The target is a DUF3168 domain-containing protein, with this sequence: MLLSEVREYLKTKIECPQWYIGKIDATKEQCIGIYSIRGPRNHIALGGLENTSYSTKAISILVHWGKNANIAEQKAQEVFNVLFGQDAVIGGKRVIDFKMITTEPIGVGTDKNNIYEYVIEVNIIHER

The binder is a 64-residue miniprotein that starts as: GRSFRTEKYEYKLESASPEIKKLYEKFLKLYGKNEIGVVEKTKNLEIVMEDDGDNLTVYYVEKQ

The predicted pose of the binder on its target:
């Protein structure tokens, strides 16, 4: 599963002026960055009960969202809520769970431009 | 509703039912610890099990 496929899914659910893969442009007042992170598995599992197997795509989402703390927190919660407990098809693959690693959006303060930032970490469990 | 359904149940192994423990034994033979995979499959249902090191999760995945 590609980060660009995750981005396209999120764009259907979330209003956001600018999306980034593997970075952000911190000069933007409002943007969301999507990053691959280390997953929970160290090897490819052998076999299964036939043609269906599942994989995990581990990601981090950085919500970089303006100079008002309450608005930024509300936006981060919106992003969390479009994942937690939802079914999805991403990149043509059925997602059976968004396993939230962070149990809520984690505020990481502001950058040098006083832009509030939140981090969401999730494991996407999907059909291979 | 949906085109398919998934139900999710989480367990500590020590408190899991004998049925779940039997599925976990099969899971370990097929995959090993810290993995995810199908442990039972019928025409209309897949039972998917995940061991993440802390919890055992069972997904009941409806098929079309």
């Amino acid at each position: 599963m590609l980060l660009s496929e995750v981005r396209e899914y999120l764009k259907t659910k979330i209003e956001c002026p600018q999306w980034y893969i593997g970075k952000i442009d911190a000069t933007k007042e409002q943007c969301i960055g999507i990053y691959s992170i280390r997953g929970p598995r160290n090897h490819i599992a052998l076999g299964g009960l036939e043609n269906t197997s599942y994989s995990t795509k581990a990601i981090s989402i950085l919500v970089h969202w303006g100079k008002n703390a309450n608005i930024a927190e509300q936006k981060a919660q919106e992003v969390f809520n479009v994942l937690f407990g939802q079914d999805a098809v991403i990149g043509g693959k059925r997602v059976i769970d968004f396993k939230m690693i962070t149990t809520e959006p984690i505020g990481v303060g502001t950058d040098k431009n006083n832009i509030y930032e939140y981090v969401i970490e999730v494991n996407i469990i999907h059909e291979r | 509703g949906r085109s398919f359904r998934t139900e999710k149940y989480e367990y500590k192994l020590e408190s899991a039912s004998p049925e779940i423990k039997k599925l976990y034994e099969k899971f370990l033979k097929l995959y090993g610890k810290n993995e995810i995979g199908v442990v039972e499959k019928t025409k209309n249902l897949e039972i998917v099990m995940e061991d993440d090191g802390d919890n055992l999760t069972v997904y009941y995945v409806e098929k079309q």

The site combines target strands, carrying Tyr54 and the stretch from Arg94 to Lys99, with a neighboring region running from Arg41 to Thr52. The binder lays its four strands across this surface, with its helix alongside. All structures and outcomes here are a model's predictions, and none has been measured. Each trial alters the best design so far, called the reference, and is compared with it.

What happens to binding with Lys26 to Arg, Lys41 to Arg and Val48 to Ile? Binder Lys26 rests on target Leu49, Lys41 grazes it, and Val48 sits against target Tyr54. Predicted binding is impaired. The model cannot place this variant reliably, so no contacts explain why such conservative swaps hurt.

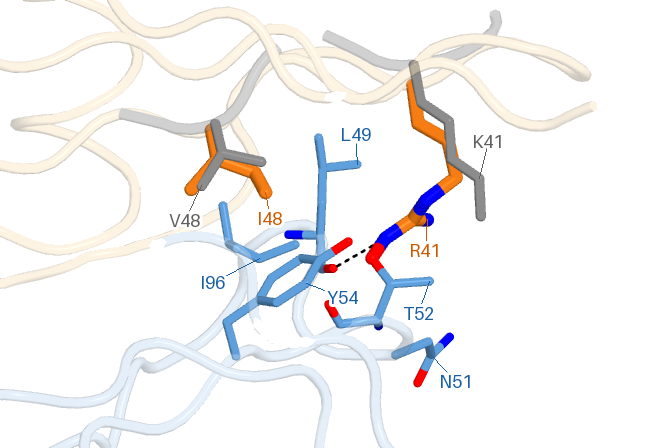
Lys41 to Arg and Val48 to Ile near target Leu49 and Tyr54, with old side chains gray, new ones orange and target residues blue. The close-ups each come from a single predicted structure, whose polar contacts are dashed; the text follows the consensus of the predictions, so the two can differ.

Do Ile36 to Ser, Glu50 to Gly and Glu62 to Gly make the complex less stable? Binder Ile36 touches target Arg41 and Ile125, Glu50 pairs with target Arg41 and Lys99, and Glu62's backbone hydrogen-bonds to target Arg94. Yes, predicted stability falls sharply, and no dependable pose emerges. Besides removing side chains, two glycines may weaken the binder's strands.

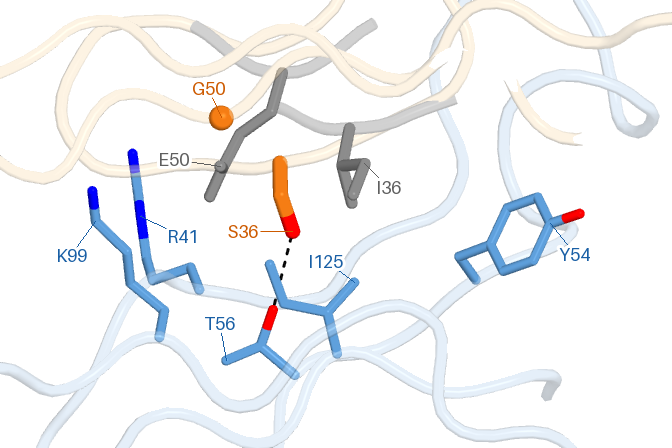
Ile36 to Ser and Glu50 to Gly near target Arg41, Lys99 and Ile125.

Would the binder lose grip with Val38 to Lys? This second-strand valine lies against target Leu49 and Tyr54. Yes, its modelled grip loosens, and its placement is uncertain. Losing a hydrophobic contact may be costly in this sequence.

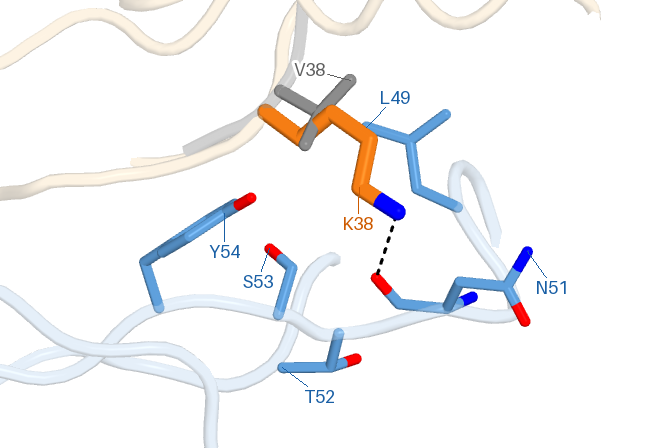
Val38 to Lys near target Leu49 and Tyr54.

Is Val38 to Lys together with Thr6 to Val and Lys63 to Leu better, worse or a tie? Binder Thr6 only brushes target Ile96, as Lys63 does target Thr52. The prediction is better, and this becomes the reference. Val6 now packs against target Ile96 and Leu63 against target Arg94, while Lys38 meets target Glu50 and hydrogen-bonds to the backbone of target Thr52. Binder Phe4 gains target Asp87, Ala88 and Val95. Since Lys38 alone hurt, the new hydrophobic residues probably supply the gain or let the lysine settle differently.

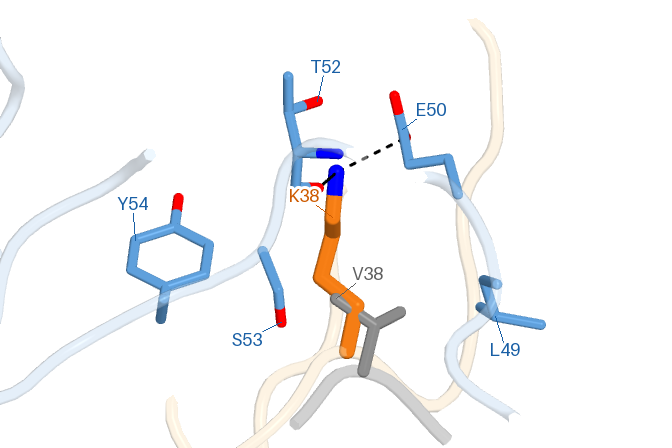
Val38 to Lys near target Glu50, Thr52 and Tyr54.

Are Phe4 to Gln, Asp52 to Tyr and Val61 to Met expected to raise or lower affinity? Binder Phe4 nestles among target Asp87, Ala88, Arg94 and Val95, Asp52 pairs with target Lys99, and Val61 touches target Ile96. They are expected to lower it greatly. Three sets of contacts are at stake, and without a trustworthy pose the blame cannot be divided.

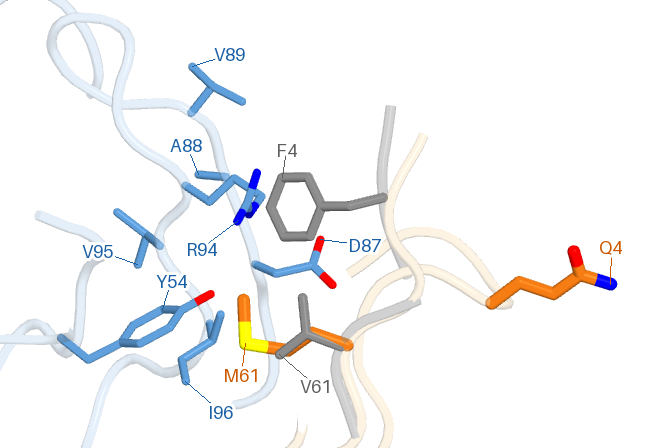
Phe4 to Gln and Val61 to Met, laid onto the earlier pose, near target Ala88, Arg94 and Ile96.

Is a variant with Tyr31 to Met, Glu35 to Ser and Leu56 to Ile worth pursuing? In the binder's helix, Tyr31 touches target Ala45; loop residue Glu35 hydrogen-bonds to target His43; Leu56 has no lasting target contact. Yes, it is predicted to bind better, and all three changes carry forward. Met31 reaches target Ala45, Asn51 and Thr52, while Ser35 and Ile56 make no consistent contact. Flexible methionine may fit here better than a rigid ring, though its effect is not isolated.

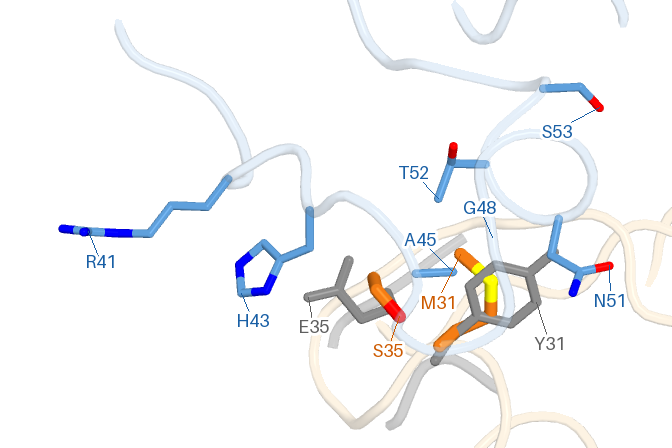
Tyr31 to Met and Glu35 to Ser near target His43, Ala45, Asn51 and Thr52.

What do Phe4 to Glu, Met31 to Leu and Asp52 to Tyr do to binding? Binder Phe4 fills its niche by target Ala88, Met31 spans target Ala45, Asn51 and Thr52, and Asp52 pairs with target Lys99. They severely impair predicted binding. Glu4 keeps only target Arg94, Leu31 loses target Thr52, and Tyr52 trades the salt bridge for target Pro40. A carboxylate is probably a poor substitute for the ring, especially near target Asp87.

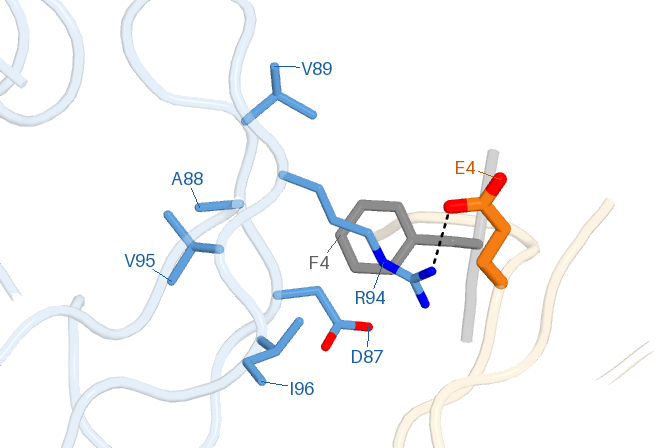
Phe4 to Glu near target Asp87, Ala88, Arg94 and Val95.

Do Val6 to Leu, Val48 to Leu and Leu63 to Asp destabilize the association? Both binder valines touch target Ile96, Val48 also meets target Tyr54, and Leu63 leans on target Arg94. Yes, the computed association is much less stable. Asp63 forms a salt bridge with Arg94 and Leu6 adds target Asp87, but binder positions 48 and 61 lose Ile96, and Phe4 loses target Ala88 and Val95. The longer leucines may disturb a closely fitted patch.

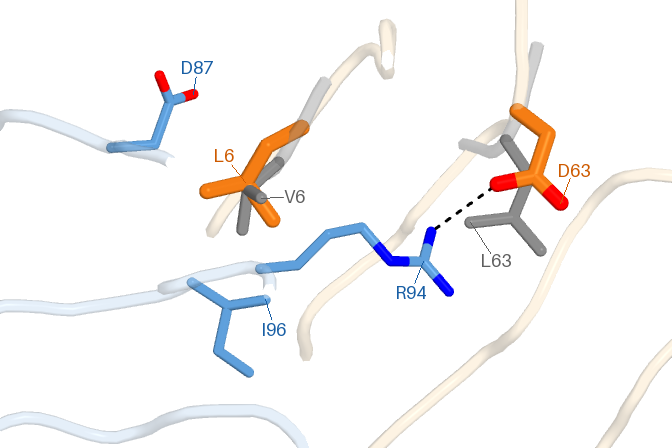
Val6 to Leu and Leu63 to Asp near target Asp87, Arg94 and Ile96.

Would Gly1 to Phe, Phe4 to Tyr and Val48 to Leu loosen the binder's hold? Gly1 skims target Val89, Phe4 occupies its niche, and Val48 spans target Tyr54 and Ile96. Yes, the predicted hold loosens greatly. Phe1 lies on target Val89 and Arg94, and Leu48 keeps both partners. Tyr4 touches Arg94 and hydrogen-bonds to the backbone of target Val95, but loses target Asp87 and Ala88. Its hydroxyl may keep the ring from seating.

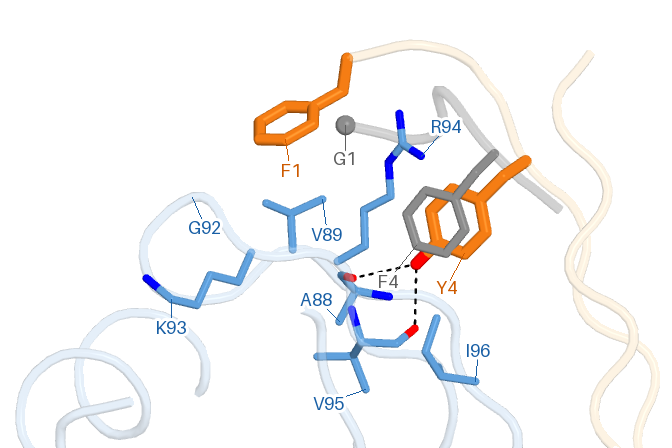
Phe4 to Tyr and Gly1 to Phe near target Val89, Arg94 and Val95.

Do Phe4 to Tyr, Leu30 to Met and Met31 to Tyr come out ahead, behind or level? Binder Phe4 sits in its niche, Leu30 touches target Asn51, and Met31 covers target Ala45, Asn51 and Thr52. They are predicted to fall far behind. Tyr4 hydrogen-bonds to the target backbone at Ala88 and Val95, Met30's backbone does so at Leu46, and Tyr31 at Asn51. These bonds apparently fail to repay the packing lost at positions 4 and 31.

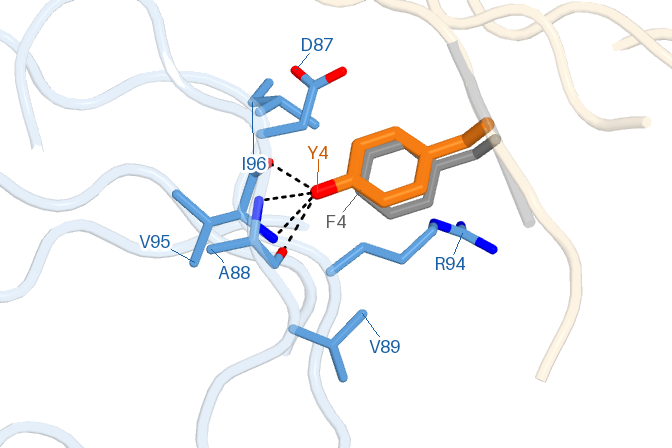
Phe4 to Tyr near target Ala88, Arg94 and Val95.

Should Glu50 to Leu enhance or reduce affinity? This glutamate, on the binder's third strand, forms a salt bridge with target Lys99. The change is expected to enhance it, and joins the reference. Leu50 packs against Lys99, whose charge now pairs with binder Glu10, while binder Asp52 lets go. Lysine has a long hydrocarbon stem, so covering it while another residue meets the charged tip is a plausible advantage. Binder Arg2 also gains a salt bridge to target Glu127.

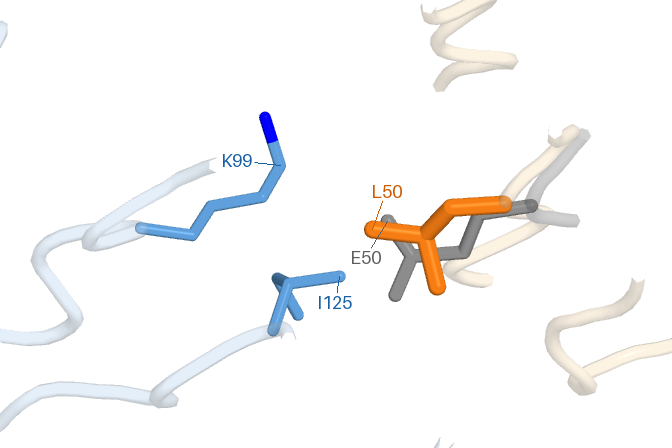
Glu50 to Leu near target Lys99 and Ile125.

Are Arg2 to Asn, Thr57 to Ile and Tyr59 to Glu worth taking further? Binder Arg2 pairs with target Glu127, Thr57 hydrogen-bonds to target Lys99, and Tyr59 covers target Ile96 and Asp97, hydrogen-bonding to the latter. No, predicted binding is far worse, with no reliable pose. One possible cause is replacing a well-placed ring with a negative charge beside Asp97.

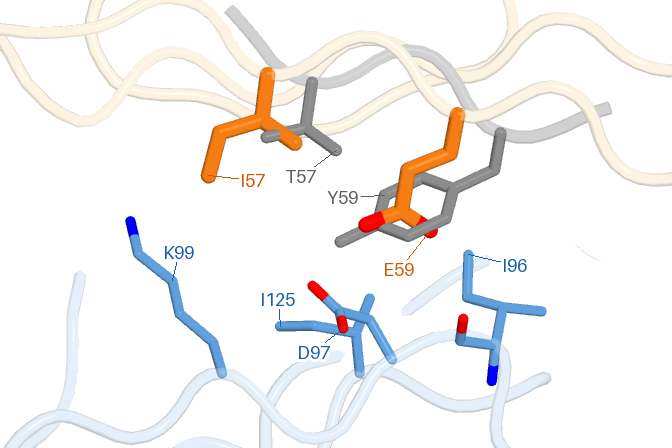
Tyr59 to Glu and Thr57 to Ile near target Ile96, Asp97 and Lys99.

How do the loop changes Arg2 to Lys, Ser17 to Pro and Asp52 to Glu affect binding? Binder Arg2 pairs with target Glu127 but lies near the like-charged target Arg94, Ser17 has no regular partner, and Asp52 hardly reaches target Lys99. Predicted binding is essentially unchanged, so the reference stays. Lys2 pairs with target Asp87 and Glu52 with Lys99, which loses its hydrogen bond to binder Thr57; Pro17 stays unengaged. The gains and losses seem to cancel.

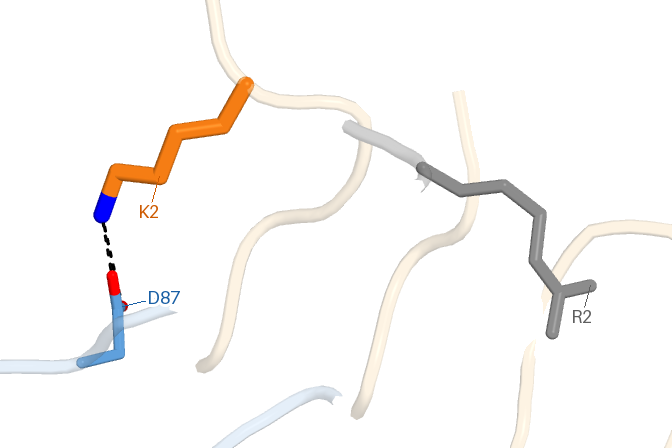
Arg2 to Lys near target Asp87, with the old binder laid onto the new pose.

Does Asp52 to Glu alone make the complex less stable? The binder's aspartate only grazes target Lys99. No, computed stability is about the same, and the change is not kept. The longer side chain forms a salt bridge with Lys99, but binder Thr57 again loses its bond, suggesting that one polar partner simply replaces another.

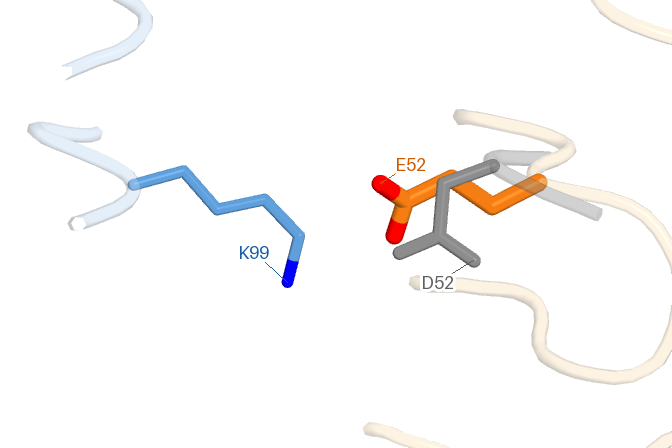
Asp52 to Glu near target Lys99.

Would Arg2 to Lys alone cost the binder any grip? The arginine pairs with target Glu127, close to target Arg94. No, the modelled grip is about the same, and the reference stands. Lys2 pairs with target Asp87 instead, so either acidic partner appears to serve.

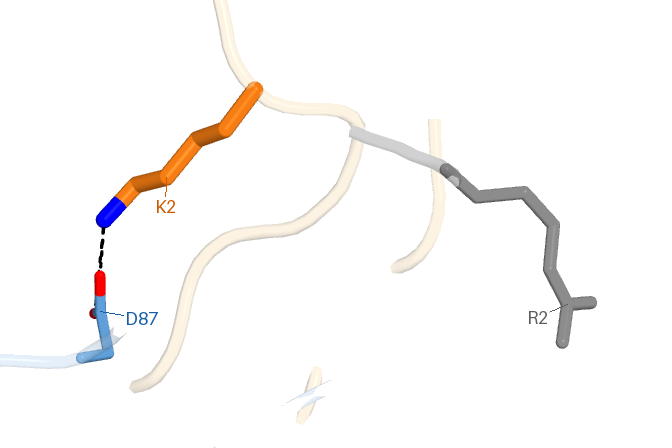
Arg2 to Lys beside target Asp87, with the old binder overlaid on the new pose.

Is Phe4 to Met a win, a loss or a tie? The binder's ring touches target Asp87, Ala88, Arg94 and Val95. It is a large predicted loss. Met4 retains only Arg94, binder Glu46 and Leu63 lose that arginine, and Val48 loses target Ile96. New backbone hydrogen bonds near target Arg41 and His43 do not compensate. This single change suggests that hydrophobicity is not enough, and that the flat ring helps seat the surrounding sheet.

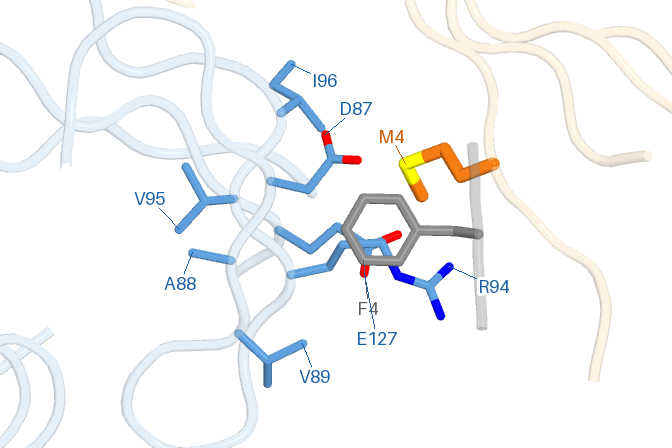
Phe4 to Met near target Asp87, Ala88, Arg94 and Val95.

Is Val61 to Ala expected to strengthen or weaken affinity? This valine, on the binder's fourth strand, presses on target Ile96. It is expected to weaken it greatly. Ala61 scarcely reaches target Arg94 and Ile96, while binder Phe4 loses target Val95 and Arg2 loses target Glu127. Removing just two methyl groups probably leaves a gap that unsettles the neighbors.

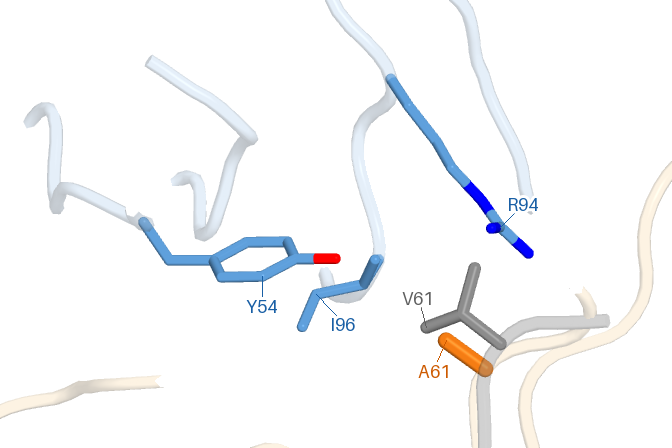
Val61 to Ala near target Tyr54, Arg94 and Ile96.

Do Phe4 to Leu, Leu30 to Tyr and Asn34 to Asp make a variant worth pursuing? Binder Phe4 holds its niche, Leu30 touches target Asn51 and shares a backbone hydrogen bond with target Leu46, and Asn34 brushes target Arg41 and His43. No, it is predicted to bind far worse. The binder shifts: Leu4 keeps only target Arg94, Tyr30 rests on Leu46, and Asp34 bonds backbone to backbone with Arg41. The resemblance to the Met4 variant points to the missing ring as a likely cause.

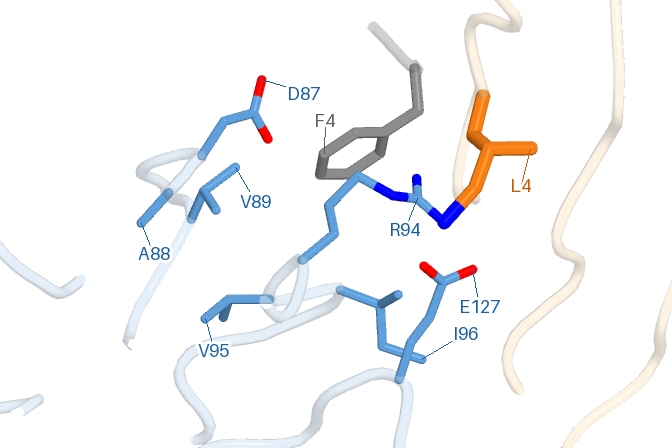
Phe4 to Leu near target Asp87, Ala88, Arg94 and Val95.

The best design overall is the reference reached with Glu50 to Leu, which also carries Thr6 to Val, Tyr31 to Met, Glu35 to Ser, Val38 to Lys, Leu56 to Ile and Lys63 to Leu. Its interface is modelled with confidence, and it is predicted to be far better than the start.

Its sequence is: GRSFRVEKYEYKLESASPEIKKLYEKFLKLMGKNSIGKVEKTKNLEIVMLDDGDNITVYYVELQ

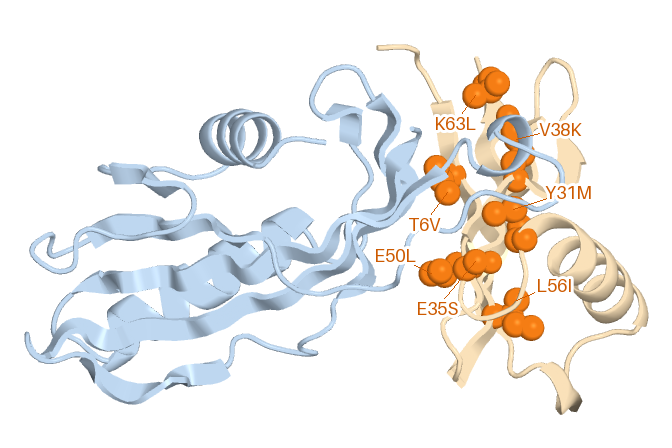
The final complex, with the target pale blue, the binder pale orange and side chains that differ from the start as orange spheres.

The predictions favor a binder with phenylalanine at position 4, seated among target Asp87, Ala88, Arg94 and Val95, and valines at 6, 48 and 61 around target Ile96. Binder Tyr59 extends that patch and, with Lys8, engages target Asp97. Single changes give the firmest support to Phe4, Val61 and Leu50, which packs against target Lys99 while binder Glu10 meets its charge. Met31 near target Ala45 and Leu63 on target Arg94 look useful, though each arrived with other changes. Binder loop positions are more forgiving, accepting Arg or Lys at 2 and Asp or Glu at 52.

The predictions argue against replacing Phe4, even with tyrosine, and against shrinking Val61. Combined changes also cast doubt on enlarging Val48, putting glycine in the strands, or placing an acid at 59, while Lys38 is unfavorable when added alone to the starting design. On this surface, an extra hydrogen bond or salt bridge is seldom expected to make up for lost close packing.